# Mutations in a minibinder against a DUF5615 domain-containing protein

The target is a bacterial DUF5615 domain-containing protein.

Target sequence: MTLRLVIDVNLSPEWVPVLTGAGFETLHWTQIGDPSAPDREIMDWAAANGHAVFSHDLDFSTMLALTHARGPSLVQLRGPKVLPEQIAETLIASLRRFQADLEAGALLLIDPRRSRVRILPL

Starting binder sequence: QLSERARRQYARIIRLRYRRKHRQQVELARENGELSEERVREIRERQLRRMKRVLRENGLAEFIGEQ

The predicted pose of the binder on its target:
């Protein structure tokens, strides 16, 4: 069983090999659709295809809160450290820790010192 | 790690995305009866700040001044 991730355009494509190497099926949005697609299109694709969205954009968490949606799950990385060489170990540990929640519908908030999970809907 | 060519391409993609976000927010303001020259300027400035932050955080600050 693997957690599946789709990465928003505002995080580097370099995350794909790092997360795939850690055992998470991962795509970057630029491999799937229009790089300028609205956020809702990314969210709808993720829900339809059983992926959690990985982003550092507040627009996704705002959308989940406003719609009271049960999915897709969101992994929200807080900057300023957003590159794999800066935070991959912390991110991967958090994904493993909260994988069951993310598969069921959750918002995972990650910063360098801590991770917090909130069960959807918000 | 991305090559210089790949980094430039990725920076262009980020700029395109935030240009699209700007257009979407202007259209939403128009639909809500909130459109004015001041509101359009505020939306543009906000999206530009967001774009610059994303470029800097991804190690692409050298591309901030490009179209």
């Amino acid at each position: 069983m693997t957690l599946r991730l789709v990465i928003d355009v505002n995080l580097s494509p370099e995350w794909v090999p790092v997360l795939t190497g850690a055992g998470f099926e991962t795509l970057h949005w630029t491999q799937i659709g229009d790089p300028s697609a609205p956020d809702r299109e990314i969210m709808d694709w993720a829900a339809a295809n059983g992926h959690a969205v990985f982003s550092h954009d507040l627009d996704f968490s705002t959308m989940l809160a406003l719609t009271h949606a049960r999915g897709p799950s969101l992994v929200q990385l807080r900057g300023p450290k957003v590159l794999p060489e800066q935070i991959a170990e912390t991110l991967i540990a958090s994904l493993r820790r909260f994988q069951a929640d993310l598969e069921a519908g959750a918002l995972l908030l990650i910063d360098p010192r801590r991770s917090r999970v909130r069960i959807l809907p918000l | 790690q991305l090559s210089e060519r790949a980094r430039r391409q990725y920076a262009r993609i980020i700029r395109l995305r935030y240009r699209r976000k700007h257009r979407q927010q202007v259209e939403l303001a128009r639909e809500n009866g909130e459109l004015s020259e001041e509101r359009v300027r505020e939306i543009r400035e906000r999206q530009l700040r967001r774009m610059k932050r994303v470029l800097r955080e991804n190690g692409l600050a050298e591309f901030i001044g490009e179209q």

All structures and binding effects described here come from computation, and none has been measured.

1. Does R20Y, in the binder's first helix, hurt or help predicted binding to the target? It hurts, badly. In the starting design, R20 forms a salt bridge with target D34 and both hydrogen-bonds to and rests against target S36. Tyrosine has no positive charge to pair with the aspartate, which may explain the loss, but the candidate cannot be placed reliably on the target. The starting sequence remains the working design.

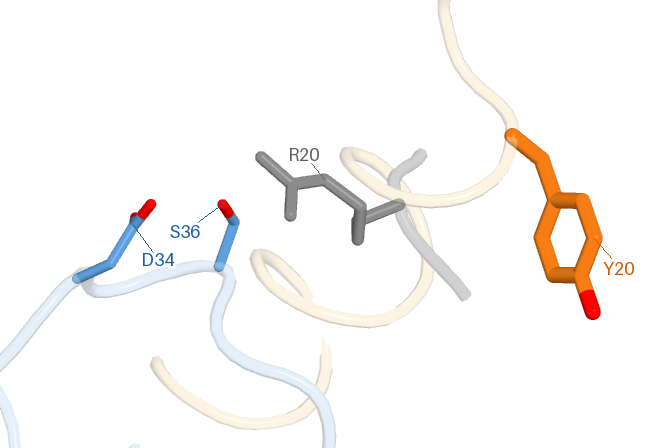
R20Y laid onto the working design's pose, with the old side chain gray, the new one orange and target D34 and S36 blue. Throughout, dashed lines are the polar contacts of just the one model drawn; the text goes by what most predictions agree on, which may be fewer bonds.

2. How would L2K, I13E and N58Y together change the interaction with the target? They are predicted to weaken it greatly. In the working design, loop residue L2 contacts target E14, I13 lies against target T30 and P35, and N58 on the second helix hydrogen-bonds to the backbone of target N10 and S12. The candidate puts charges in place of hydrophobic side chains and a ring in place of a small amide. No dependable binding arrangement emerges, and no single mutation can be blamed.

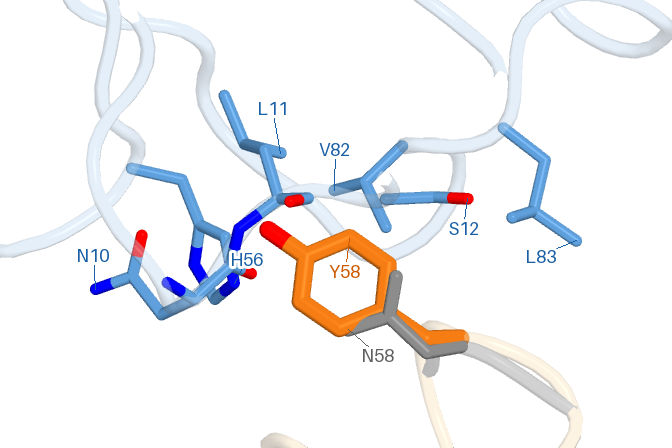
N58Y laid onto the working design's pose, near target N10, L11, S12 and V82.

3. K21N: keep or toss, binding-wise? Toss; predicted binding worsens sharply. From the first helix, K21 forms salt bridges with target D39, D57 and D59, whereas asparagine makes no lasting contact. The short, neutral amide probably lacks both the reach and the charge that this acidic patch favors.

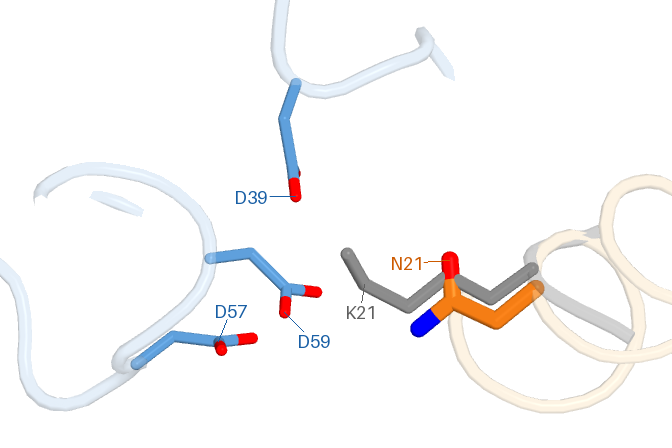
K21N beside target D39, D57 and D59.

4. True or false: compared with the working design, L16H changes predicted binding very little. True. L16, on the first helix, rests against target S36, and histidine only grazes that serine. Loosening this contact with a small polar residue appears to cost little. The working design keeps its leucine.

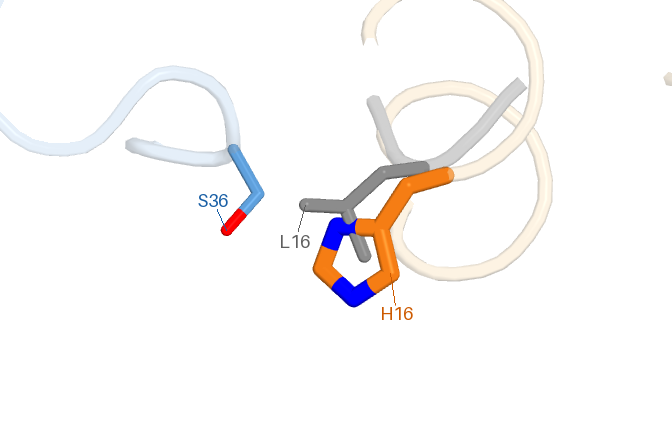
L16H beside target S36.

5. Say whether N58I hurts or helps the binder's predicted binding. It hurts a great deal. The amide of N58 hydrogen-bonds to the backbone of target N10 and S12, which isoleucine's hydrocarbon side chain cannot do. The candidate's position on the target is uncertain, but this mutation on its own suggests that those backbone groups need a polar partner.

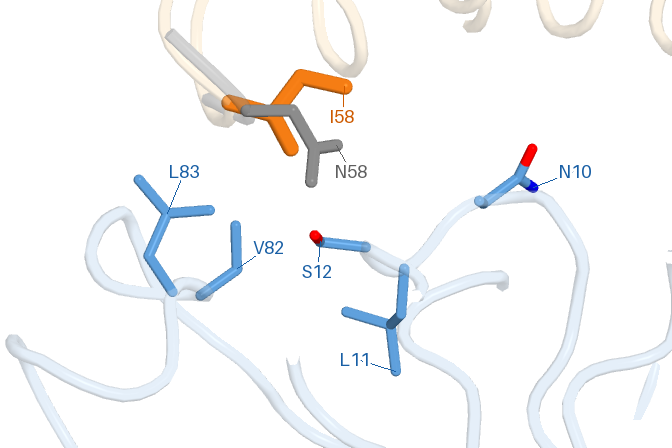
N58I near target N10, L11, S12, V82 and L83.

6. How would R53H change the interaction with the target? It is expected to weaken it. R53, on the second helix, only brushes target H56, and the histidine replacing it has no consistent partner. So faint a contact does not explain the loss, although removing a positive charge near an acidic surface could contribute. R53 stays.

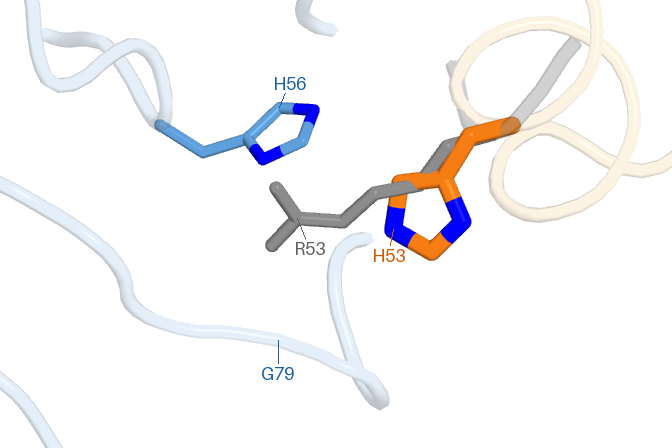
R53H near target H56 and G79.

7. R46N: keep or toss, as far as binding goes? Either. Predicted binding is essentially unaffected. Neither side chain at this second-helix position holds a contact with the target. Elsewhere, binder L16 loses its packing against target S36 and binder N58 its hydrogen bond to the backbone of target S12, apparently at little cost. With nothing gained, the working design retains R46.

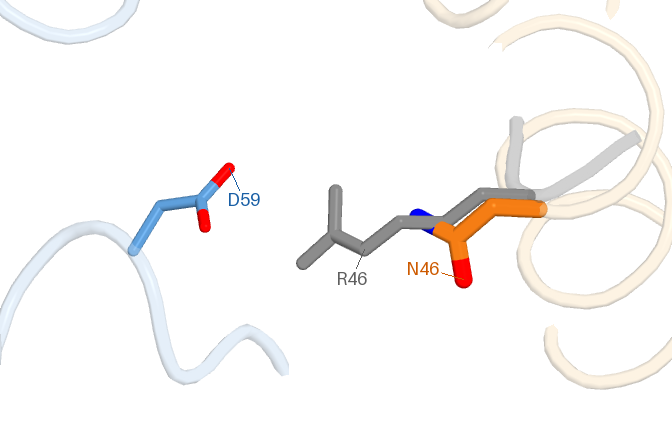
R46N shown with target D59.

8. True or false: E57L makes very little difference to the working design's predicted binding. False; it improves. E57, on the second helix, lies against target P80 without forming a salt bridge. Leucine keeps that contact and also reaches target V82. Proline and valine offer a nonpolar surface, which probably suits a hydrophobic side chain better than a carboxylate. E57L enters the working design.

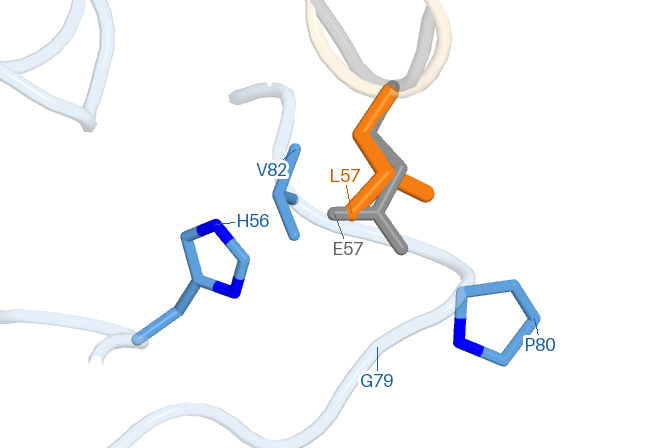
E57L beside target H56, G79, P80 and V82.

9. Does I13A hurt or help modelled binding? It helps. On the first helix, I13 touches target T30 and P35, while alanine touches only P35. Binder R17 gains a hydrogen bond to the backbone of target A37, binder Y10 settles against target V9 and binder L57 against target H56, although binder R20 loses a hydrogen bond to target S36. A smaller side chain may let the helices seat more snugly. I13A is carried forward with E57L.

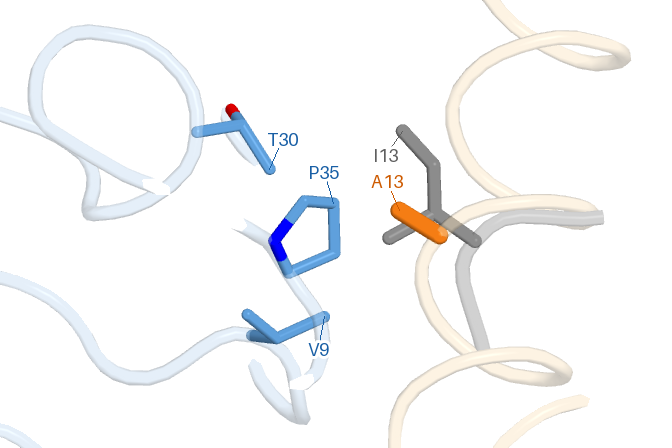
I13A beside target V9, T30 and P35.

10. How would Y10F, R17Y and R20G, all on the first helix, change the interaction? They are predicted to strengthen it. Without the hydroxyl, F10 gives up hydrogen bonds to the backbone of target V9, L11 and S12, and its ring lies against L11, S12 and P13. Position 17 trades salt bridges with target D8 and D39 for hydrogen bonds to D8, N10 and D57, plus packing along D8, V9 and N10. G20 hardly reaches target S36, whose backbone R20 hydrogen-bonds to. Binder L2, L16 and Q24 also gain contacts with target P13, P35 and P38, respectively. A closer overall fit may be responsible, but this candidate does not separate the mutations. All three join the working design.

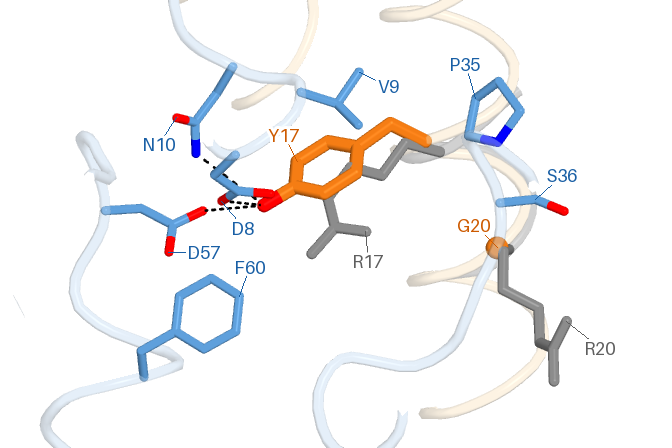
R17Y and R20G with target D8, V9, N10, S36 and D57.

11. K21Y: keep or toss, binding-wise? Toss; computed binding worsens. In the working design, K21 now forms salt bridges with target D39 and D59. Tyrosine hydrogen-bonds to and leans on D59, while binder Y17 swaps its hydrogen bond to target N10 for one to D39. A neutral hydroxyl seems a poor substitute for a positive charge among these aspartates.

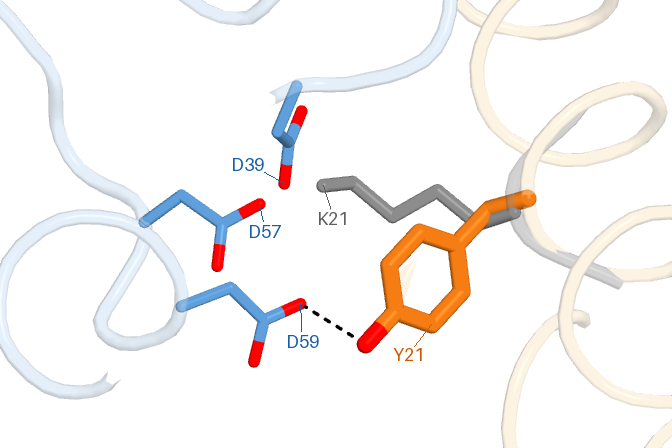
K21Y beside target D39, D57 and D59.

12. True or false: compared with the working design, A13L changes binding very little. False; predicted binding deteriorates. Leucine adds a contact with target T30 to the one with P35, but binder L2 comes away from target P13 and binder Y17 loses its hydrogen bond to target N10. As with isoleucine, bulk here probably buys a local contact at the expense of the fit elsewhere. A13 stays.

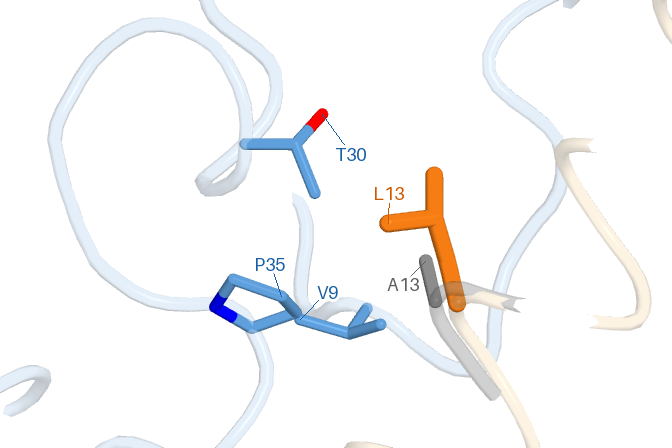
A13L beside target V9, T30 and P35.

13. Say whether K21L hurts or helps predicted binding. It hurts. Leucine only skims target D39 and D59, the lysine's salt-bridge partners. Binder Y17 shifts toward target D39, losing its contacts with D8 and its hydrogen bond to N10. Asparagine, tyrosine and leucine differ widely in shape yet all fall short at position 21, which points to the missing charge as the shared cause.

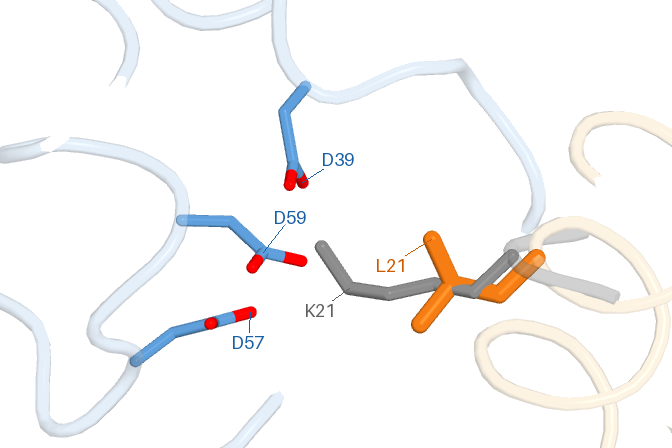
K21L beside target D39, D57 and D59.

14. What would F10V, A13L and L16F together do to the interaction? They are expected to weaken it severely. In the working design, F10 covers target L11, S12 and P13, while A13 and L16 both meet target P35. The candidate has no trustworthy placement, so its contacts are unknown. A13L is unfavorable alone, and losing the ring at position 10 or adding one at 16 may compound the harm.

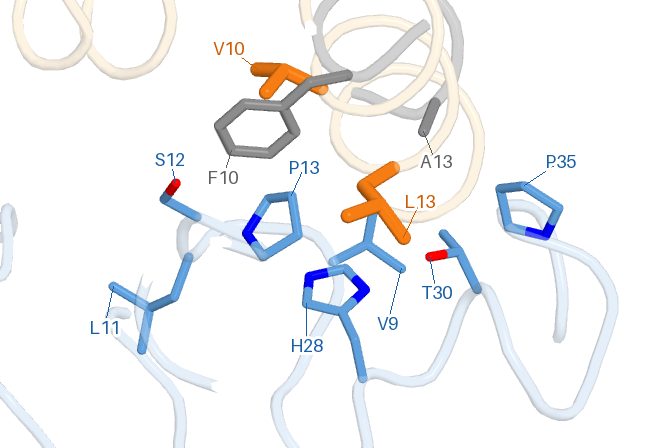
F10V and A13L laid onto the working design's pose, near target L11, S12, P13, T30 and P35.

15. F10L, A13T and L57A: keep or toss? Toss; modelled binding becomes much worse. L10 still meets target S12 and P13 but not L11, and T13 stays against target P35. Where L57 presses on target H56, P80 and V82, alanine merely grazes P80, V82 and L83. Binder L2 also loses target P13. Thinner hydrophobic packing on both helices is a plausible cause, though each mutation's share is unknown.

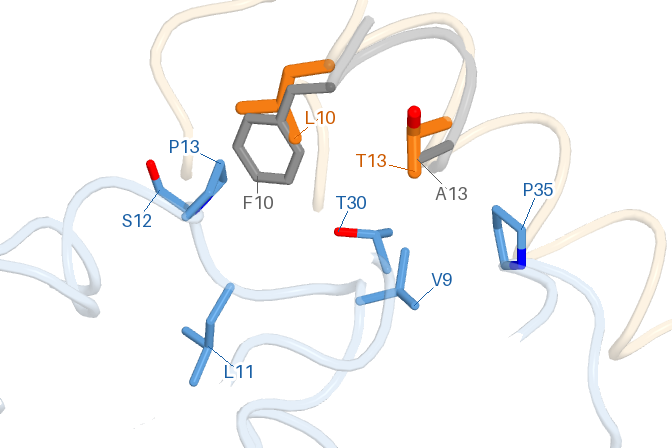
F10L and A13T with target L11, S12, P13, T30 and P35.

16. True or false: Y17R changes the working design's predicted binding very little. True. In place of tyrosine's hydrogen bonds to target D8, N10 and D57, arginine forms salt bridges with D8 and D39 and a hydrogen bond to the backbone of A37, while still touching V9. Binder Y18 picks up a hydrogen bond to target N10. The exchange looks even, suggesting that the gain in candidate 10 owes more to Y10F, R20G or both than to R17Y. The working design keeps Y17.

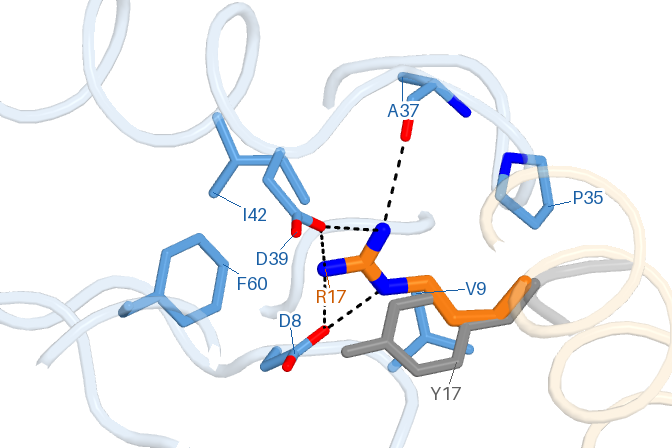
Y17R with target D8, V9, A37 and D39.

17. Do F10V, A13G and Y18M together hurt or help predicted binding? They hurt, heavily. The mutations remove the ring lying on target L11, S12 and P13, the methyl group against target P35, and a tyrosine that only lightly touches target N10 and D57. Glycine may also loosen the first helix. How the candidate sits on the target is unclear, and although both candidates carrying F10V fare very poorly, neither isolates it.

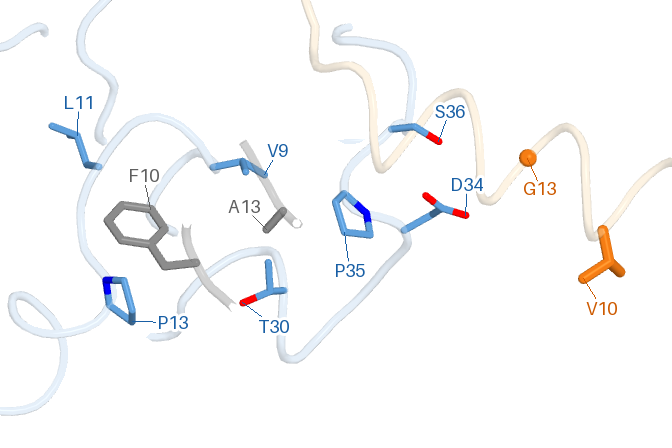
F10V and A13G laid onto the working design's pose, near target V9, L11, P13, T30 and P35.

18. How would Y17K change the interaction with the target? By prediction, it likely wouldn't change it. Lysine replaces tyrosine's hydrogen bonds with salt bridges to target D8 and D39 and keeps the contact with V9. Binder Q24 gains a hydrogen bond to the backbone of target S36. Tyrosine, arginine and lysine each have a nonpolar stretch to lay against the valine and a polar tip for the aspartates, which may be why they perform alike. Y17 remains.

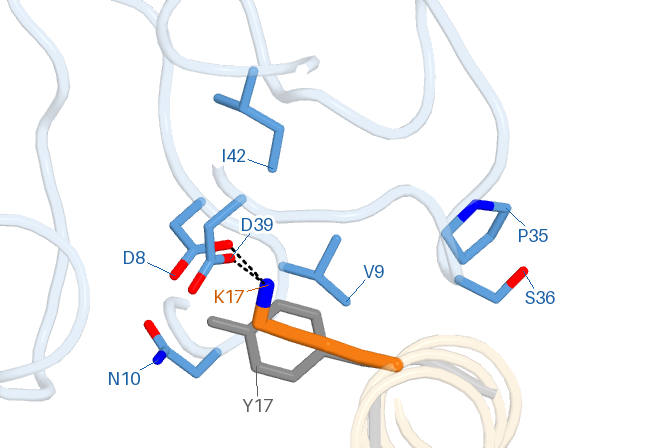
Y17K with target D8, V9, N10, S36 and D39.

The best design overall is candidate 10, which carries Y10F, I13A, R17Y, R20G and E57L. It is predicted to bind far better than the starting design, and its interface is modelled with confidence.

Final binder sequence: QLSERARRQFARAIRLYYRGKHRQQVELARENGELSEERVREIRERQLRRMKRVLRLNGLAEFIGEQ

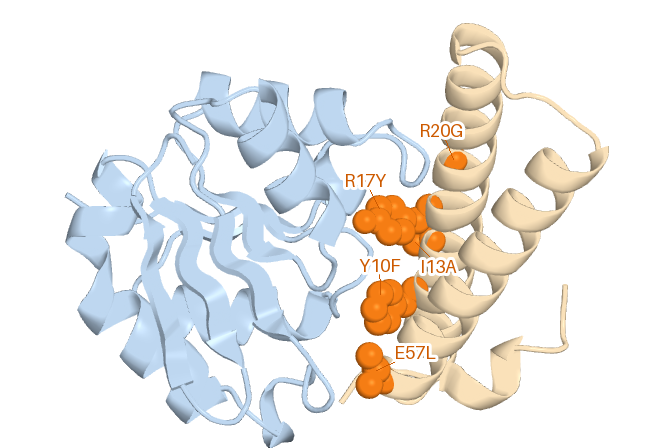
The whole final complex, with the target pale blue, the binder pale orange and the side chains that differ from the start as orange spheres.

The predictions favor a binder that meets the target's acidic patch with positive charge. Binder K21 pairs with target D39 and D59, and every neutral replacement tried does worse. Binder R50 pairs with target D57 and D59, though it is never varied. Binder position 17 accepts tyrosine, arginine or lysine, all long enough to lie on target V9 and bond with D8. At binder position 58, the predictions favor asparagine, which hydrogen-bonds to the target backbone at N10.

Around these polar contacts, they favor nonpolar side chains sized to fit: leucine at binder position 57 against target H56, P80 and V82, and alanine at position 13 against target P35. An aromatic ring at binder position 10, over target L11 to P13, and glycine at position 20 also belong to the best design, though their support comes from combined mutations. Binder positions 16 and 46 tolerate histidine and asparagine, respectively.

The changes to avoid in the binder, by these predictions, are a neutral residue at 21, a bulky one at 13, tyrosine at 20, histidine at 53 and isoleucine at 58. With less certainty, they also argue against shrinking the side chains at 10 and 57.